# Mutating a minibinder against a Klebsiella diguanylate cyclase

The target was a diguanylate cyclase from Klebsiella, possibly a single domain of the enzyme. Its binding site comprised several β-strands, their adjoining loops and part of a helix.

Target sequence: MSKLLCDIDHFKRINDKYGHFQGDLVIQYVAGVLQDQVRRDDIVARTGGEEFALLLSDVGQQQAQLIAKRTRQTIINPGDVSSRVKLPESVTISIGLATTEDPKTV

Starting 90-residue binder: MSVENKIIILIKERKKQGDPILAAVAGKLYILLEMKLSDEEVDKLLKKVEKITDKKEKIKMFNEIVELMKENGIEFLGGKNFKNLLKNLQ

The predicted pose of the binder on its target:
């Protein structure tokens, strides 16, 4: 089982430069991308103003690293994303990863 | 055994038994343990969850944990499967 801790880079600066309404749009954008990245049994939660947690069931460290990389890339460059939130500038996130091996019950 | 490991085992066991509601409750307890609550607080809730067998009690516990998350500043955003599951039970 893997855990991703996500934080929006320079979020205070975005609020200071563009105002809290634009900061809220950035939060909505990141939340939407994270919800699209998770699978059947995964959990997404907003744990703070600019912080999110993902709990990825049955995902090992290597798979979690791939998910984290894809998530960062999608947030920077949404491609075909239907996120119609008009962002004031490009956004990046920082992702911390921790993997816990499943205990055996034998 | 650590409270964290108890939760991981509970998640796997409830999924295997076809009880996705209690598996989802256990996943939320994992987030609460990591972010806001002490091991003791989570272990008390975990002991309650382990005793639940009635469907109405499962839904009640799920809603109570969602409210506890909100009280602690944690907003559950959900996955597609959790929303469908809750809809089918209501």
């Amino acid at each position: 089982m893997s855990k991703l801790l996500c934080d929006i880079d320079h979020f205070k600066r975005i609020n200071d430069k563009y105002g809290h309404f634009q900061g809220d749009l950035v939060i909505q954008y990141v939340a939407g991308v994270l919800q699209d990245q998770v699978r059947r049994d995964d959990i997404v939660a907003r744990t703070g103003g600019e912080e999110f947690a993902l709990l990825l069931s049955d995902v090992g460290q290597q798979q979690a690293q791939l998910i984290a990389k894809r998530t960062r890339q999608t947030i920077i460059n949404p491609g075909d994303v239907s996120s119609r939130v008009k962002l004031p500038e490009s956004v990046t996130i920082s992702i911390g990863l921790a993997t816990t091996e499943d205990p055996k019950t034998v | 055994m650590s409270v964290e490991n108890k939760i991981i085992i509970l998640i796997k066991e409830r999924k295997k038994q076809g009880d996705p509601i209690l598996a989802a409750v256990a996943g939320k307890l994992y987030i609460l343990l990591e972010m806001k609550l002490s091991d003791e607080e989570v272990d008390k809730l975990l002991k309650k969850v382990e005793k639940i067998t009635d469907k109405k009690e499962k839904i009640k516990m799920f809603n109570e944990i969602v409210e506890l998350m909100k009280e602690n500043g944690i907003e559950f955003l959900g996955g597609k499967n959790f929303k469908n599951l809750l809809k089918n039970l209501q």

All structures and outcomes described here were predicted by computation, and none was measured. Each variant was made from, and compared with, the best design so far, termed the working design.

Initially, the binder's first helix lay against target Thr100, Asp102 and Pro103, its second helix met target Met1, Ile43 and Leu55, and a loop paired with the backbone of target Val44 and Arg46.

## I8A

The first-helix mutation I8A was predicted to weaken binding. Ile8 had packed against target Met1, Thr100, Asp102 and Pro103, and the variant could not be placed reliably. Alanine was probably too small to fill this space.

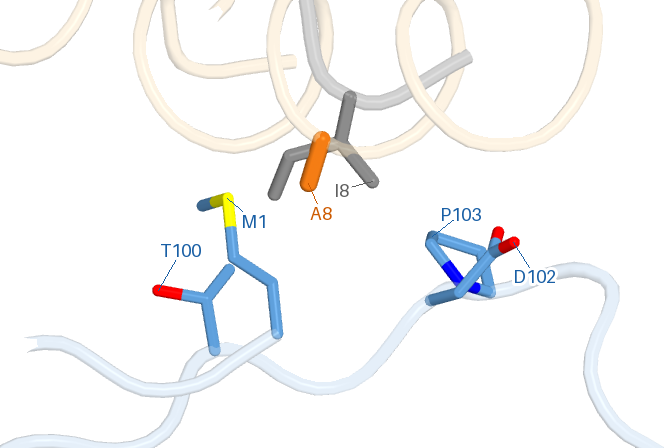
I8A, with the old side chain in gray, the new in orange, and target Met1, Thr100, Asp102 and Pro103 in blue. In every panel, a dashed line is a polar contact in that particular model; only those that persist from model to model count as bonds in the text.

## I9V+Y30V+I31Y

I9V+Y30V+I31Y gave a predicted loss. Ile9 had contacted target Pro103, Tyr30 target Met1 and Leu55, and Ile31 target Ile43. No convincing complex formed, perhaps because resizing these side chains together spoiled the hydrophobic fit.

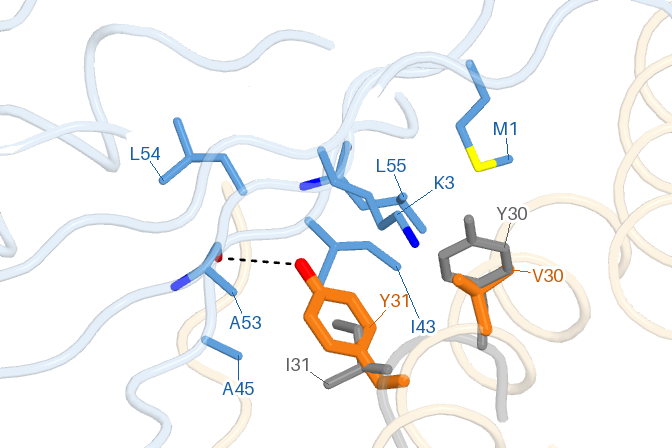
I31Y and Y30V near target Met1, Ile43 and Leu55.

## K12N+G73V+L77Y

Predicted binding fell with K12N+G73V+L77Y, and the binder's position became uncertain. Asparagine could not preserve Lys12's salt bridge to target Asp102. In the binder loop, Gly73 had been peripheral, but Leu77 had nestled against target Gln35, Val44, Ala45 and Phe52, where tyrosine may have been too bulky.

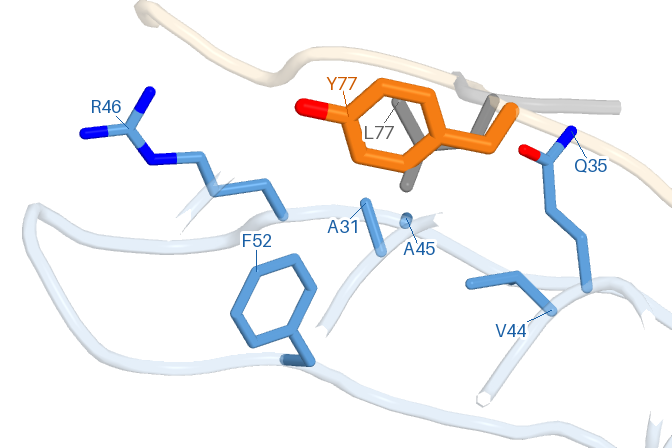
L77Y beside target Gln35, Val44 and Phe52.

## I31R+N81W

I31R+N81W produced a predicted loss, with no dependable binding geometry. Ile31 had rested on target Ile43, whereas Asn81, in the fifth helix, had no stable partner. A charge on that nonpolar patch was a plausible cause, though not isolated.

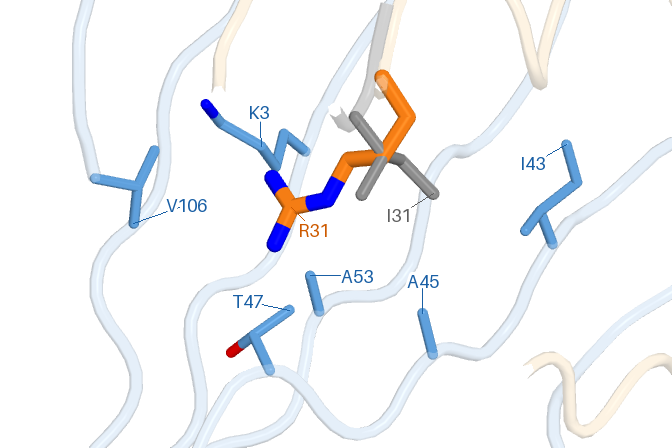
I31R near target Lys3, Ile43 and Ala45.

## I8E+K12N

The pair I8E+K12N was predicted to weaken binding and left the complex poorly defined. It removed the positive charge paired with target Asp102 and replaced hydrophobic Ile8 with an acid, which that same aspartate might repel.

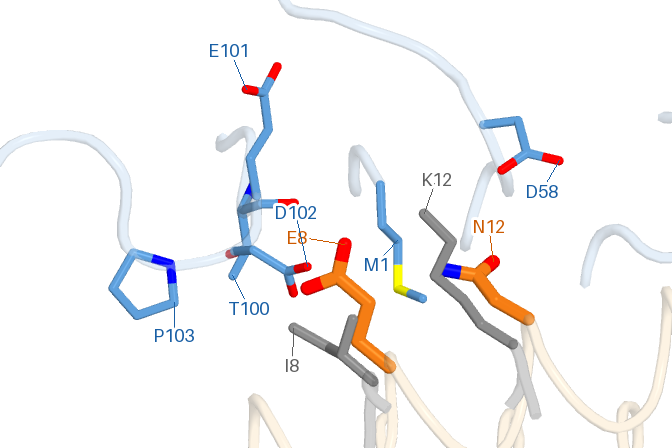
I8E and K12N with target Met1, Asp102 and Pro103.

## K55L

K55L left predicted binding essentially unchanged. Neither side chain at this fourth-helix position engaged the target consistently, and the mutation was not retained.

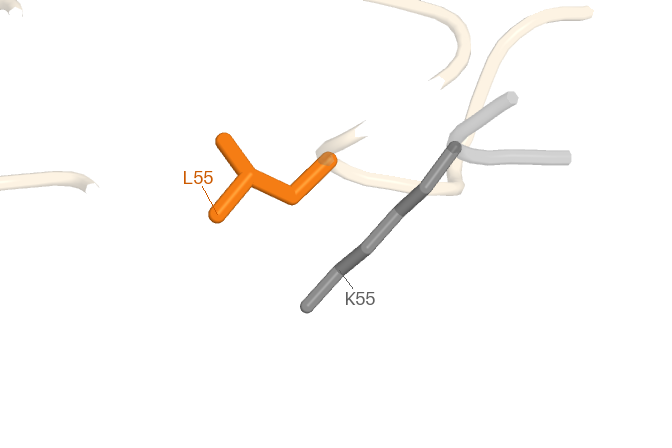
K55L, with no target residue close enough to draw.

## K15M+E34K+E75D

A predicted loss followed K15M+E34K+E75D, which lacked a reliable placement. Lys15 had formed a salt bridge with target Asp41 and a hydrogen bond to Ser57, Glu34 had paired with target Lys3, and Glu75 had bonded through its backbone to target Arg46. Removing both charge pairs may have contributed.

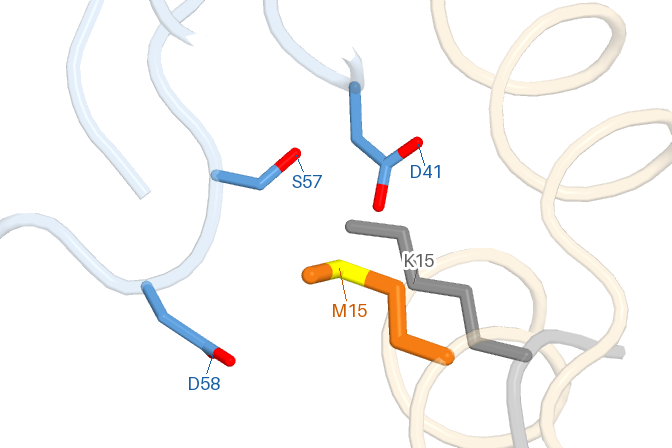
K15M beside target Asp41, Ser57 and Asp58.

## A24I

The second-helix mutation A24I gave a large predicted gain, and this variant became the working design. Alanine had only grazed target Ile43, whereas isoleucine packed against both Ile43 and Asp41, apparently filling a gap with its branched, nonpolar side chain. Binder Lys80 also gained a backbone hydrogen bond to target Gln35.

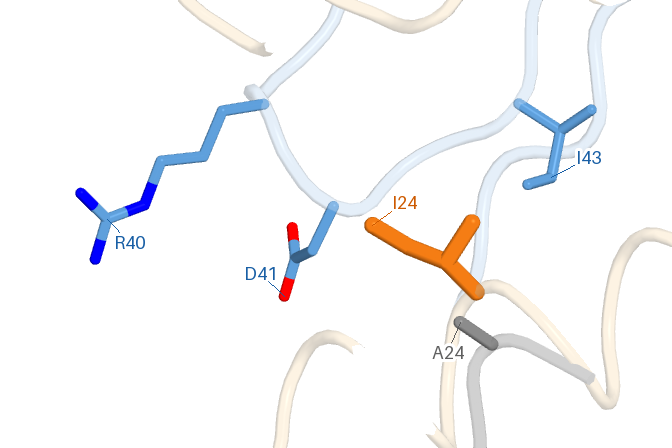
A24I with target Arg40, Asp41 and Ile43.

## I74V+E75M+G79Q

I74V+E75M+G79Q was predicted to weaken binding greatly, leaving no credible arrangement. Ile74 had contacted target Thr47, and Glu75 had held target Arg46 by both a backbone bond and a salt bridge. Gly79 lay near target Val38 and Asp42, possibly with little room for glutamine.

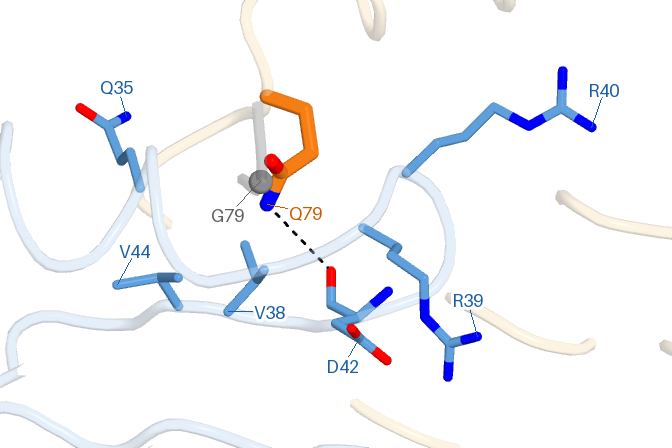
G79Q near target Gln35, Val38 and Asp42.

## P20I+M35E

P20I+M35E was predicted to strengthen binding, and both mutations were carried forward. In a binder loop, Glu35 kept methionine's contact with target Thr47 and added a salt bridge to target Lys3. Second-helix Ile20, like proline, only brushed target Asp41.

Elsewhere, binder Lys80 gained a backbone bond to target Arg39, while Ile9 and Leu77 lost packing against target Thr105 and Gln35, respectively. The new charge pair could explain the gain, but neither mutation was tested alone.

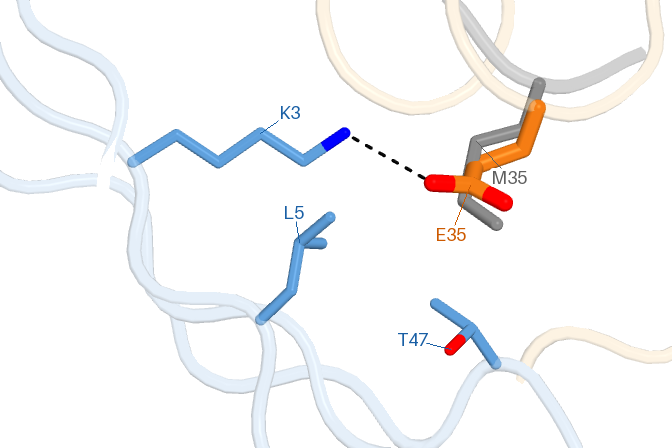
M35E beside target Lys3, Leu5 and Thr47.

## I11Q

I11Q, in the first helix, brought a predicted loss. Isoleucine had scarcely reached the target, while glutamine contacted target Met1 and hydrogen-bonded to Ser57. However, binder Lys15 lost its own bond to that serine, suggesting competition. Binder Glu35 also lost its packing on target Thr47, and Gly79 its backbone bond to target Asp42.

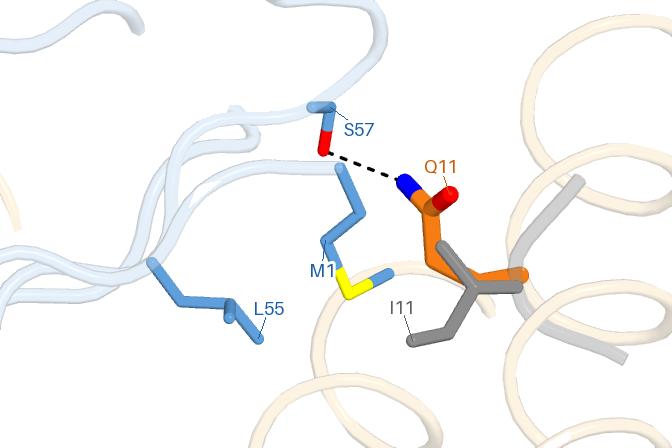
I11Q with target Met1, Leu55 and Ser57.

## K12V+E34K+L77V

Predicted binding dropped sharply with K12V+E34K+L77V, and no trustworthy complex emerged. The binder gave up charges that had paired with target Asp102 and Lys3, and valine may have been too short to reproduce Leu77's packing against target Val44 and Phe52.

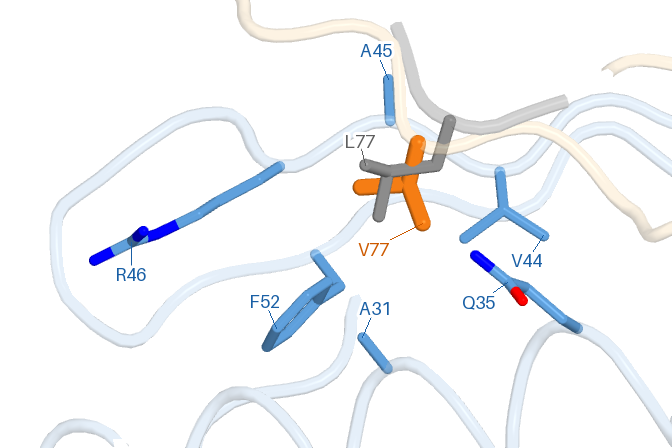
L77V near target Gln35, Val44 and Phe52.

## K15N+I74Q+E75W

K15N+I74Q+E75W caused a large predicted loss and an uncertain placement. Lys15 had by now bridged target Asp41 and Asp58, which neutral asparagine could not do. The loop's contacts with target Thr47 and Arg46 may also have suffered.

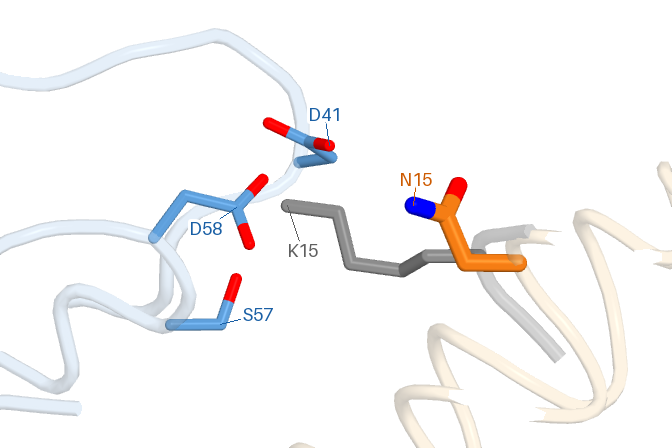
K15N, overlaid on the earlier design's pose, with target Asp41, Ser57 and Asp58.

## G27M+L77N

For G27M+L77N, the predicted loss was large and the binding mode unresolved. Second-helix Gly27 lay near target Ile43 and Leu55, where methionine might crowd the interface. Polar asparagine was probably also a poor substitute for leucine against target Val44 and Phe52.

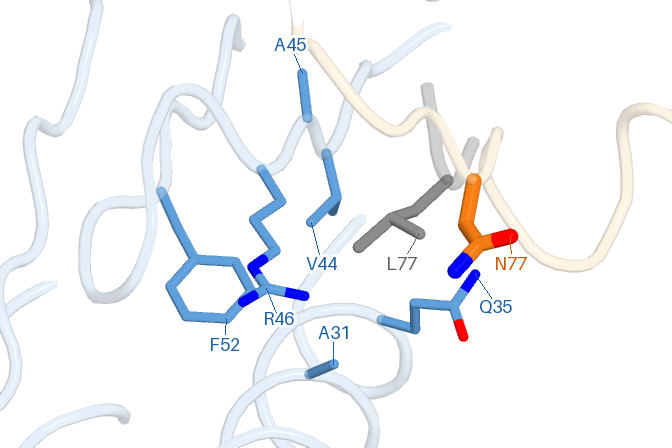
L77N beside target Gln35, Val44 and Phe52.

## E75K+G78N+L85Y

E75K+G78N+L85Y was predicted to weaken binding. Lys75 retained the backbone bond to target Arg46, but Asn78 lost glycine's bond to target Val44. Binder Leu77 and Lys80 lost backbone bonds to target Gln35, as did Gly79 to target Asp42. Added packing, including fifth-helix Tyr85 against target Arg40, apparently could not offset the loosened loop.

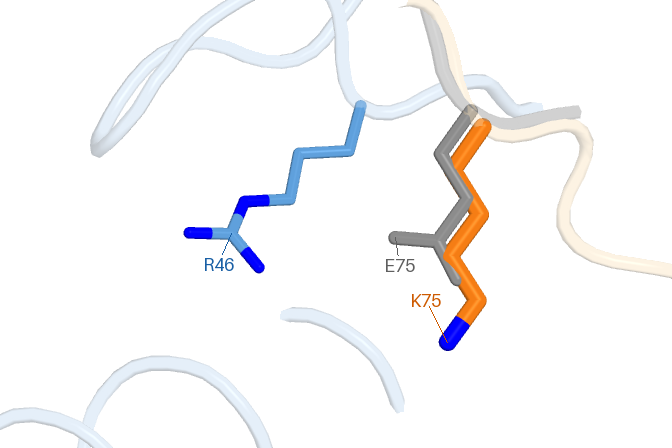
E75K with target Arg46.

## K15A

K15A alone produced a large predicted loss. Alanine made only marginal contact with target Asp41, forfeiting the salt bridges to Asp41 and Asp58 and the hydrogen bond to Ser57. Binder Gly79 and Lys80 also lost backbone bonds, although Leu77 regained packing against target Gln35. This acidic patch appeared to need a long, positively charged side chain.

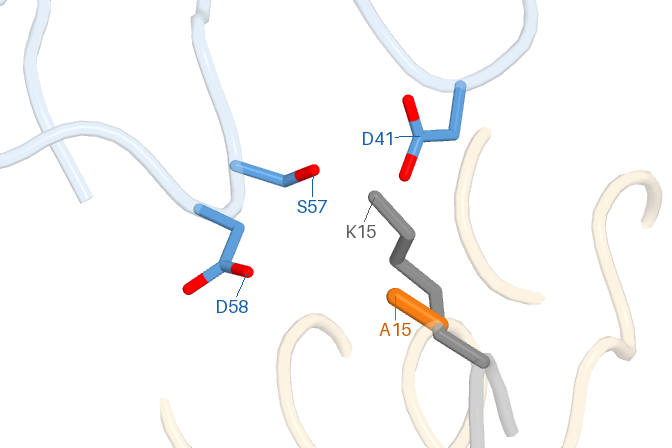
K15A near target Asp41, Ser57 and Asp58.

## I74L+F76H

The loop mutations I74L+F76H were predicted to weaken binding severely, with no well-defined complex. Ile74 had rested on target Thr47 and Phe76 on target Ile43. Altered branching, a more polar ring, or both may have disrupted this packing.

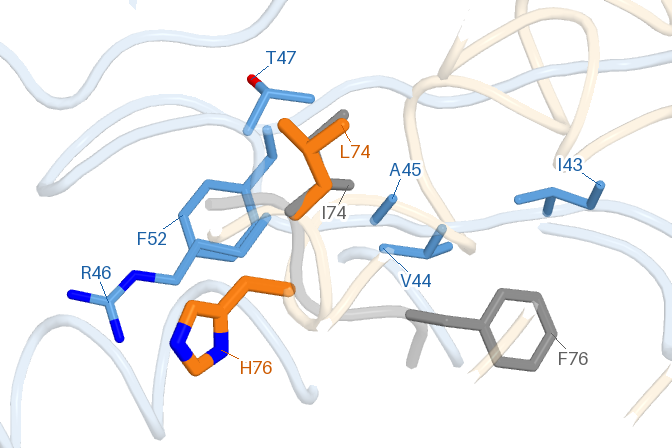
I74L and F76H, overlaid on the earlier design's pose, with target Ile43, Arg46 and Thr47.

## K28M+E34G+E40K

K28M+E34G+E40K yielded a predicted gain and was adopted. Second-helix Met28, like lysine, only skimmed target Ile43, and third-helix position 40 still had no steady partner. Gly34 gave up the salt bridge to target Lys3. Binder Lys15 gained packing against target Asp41, while Glu35 lost its packing on target Thr47 and Lys80 its bond to target Arg39. These contacts did not readily explain the gain.

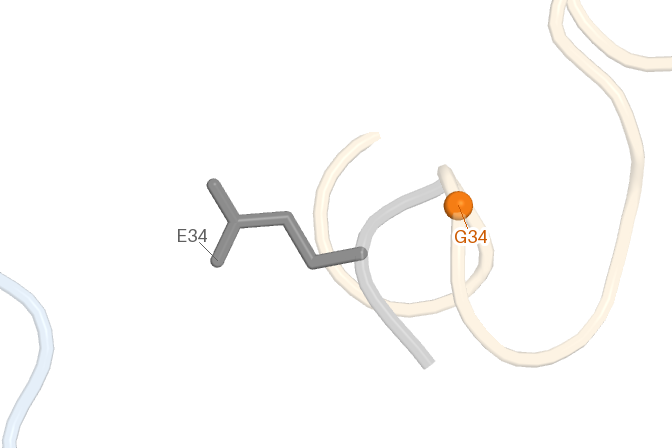
E34G, with the old binder overlaid on the new pose and no target residue close enough to draw.

## P20I+A24I+K28M+E34G+M35E+E40K

The best design combined these six mutations. Its interface was modelled with confidence, and it was predicted to bind far better than the starting design.

Final sequence: MSVENKIIILIKERKKQGDIILAIVAGMLYILLGEKLSDKEVDKLLKKVEKITDKKEKIKMFNEIVELMKENGIEFLGGKNFKNLLKNLQ

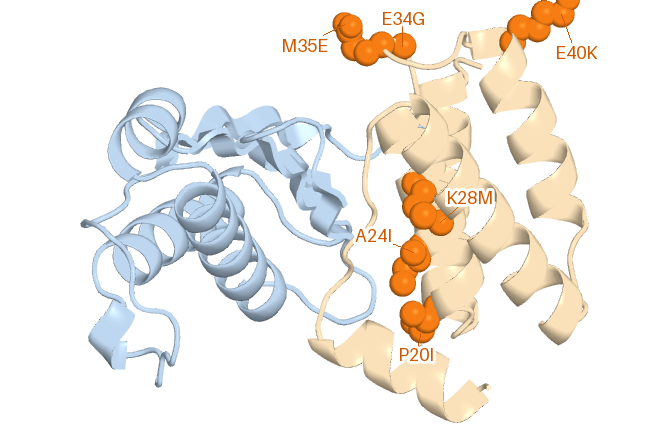
The final complex, with the target in pale blue, the binder in pale orange and the mutated side chains as orange spheres.

Overall, the predictions favored a binder with isoleucine at position 24, against target Asp41 and Ile43, lysine at 15, reaching target Asp41, Ser57 and Asp58, and a substantial hydrophobic side chain at 8, against target Met1 and Pro103. Single mutations supported each choice.

Combined mutations suggested, less directly, keeping binder Lys12 opposite target Asp102 and preserving the packing of binder Tyr30, Ile31, Ile74, Phe76 and Leu77. They also favored glycines at 78 and 79, in the loop that pairs with the target's backbone. The changes to avoid, by these predictions, were shrinking the hydrophobic anchors or making them polar, disturbing that loop, and adding a polar side chain at position 11 that could compete with Lys15.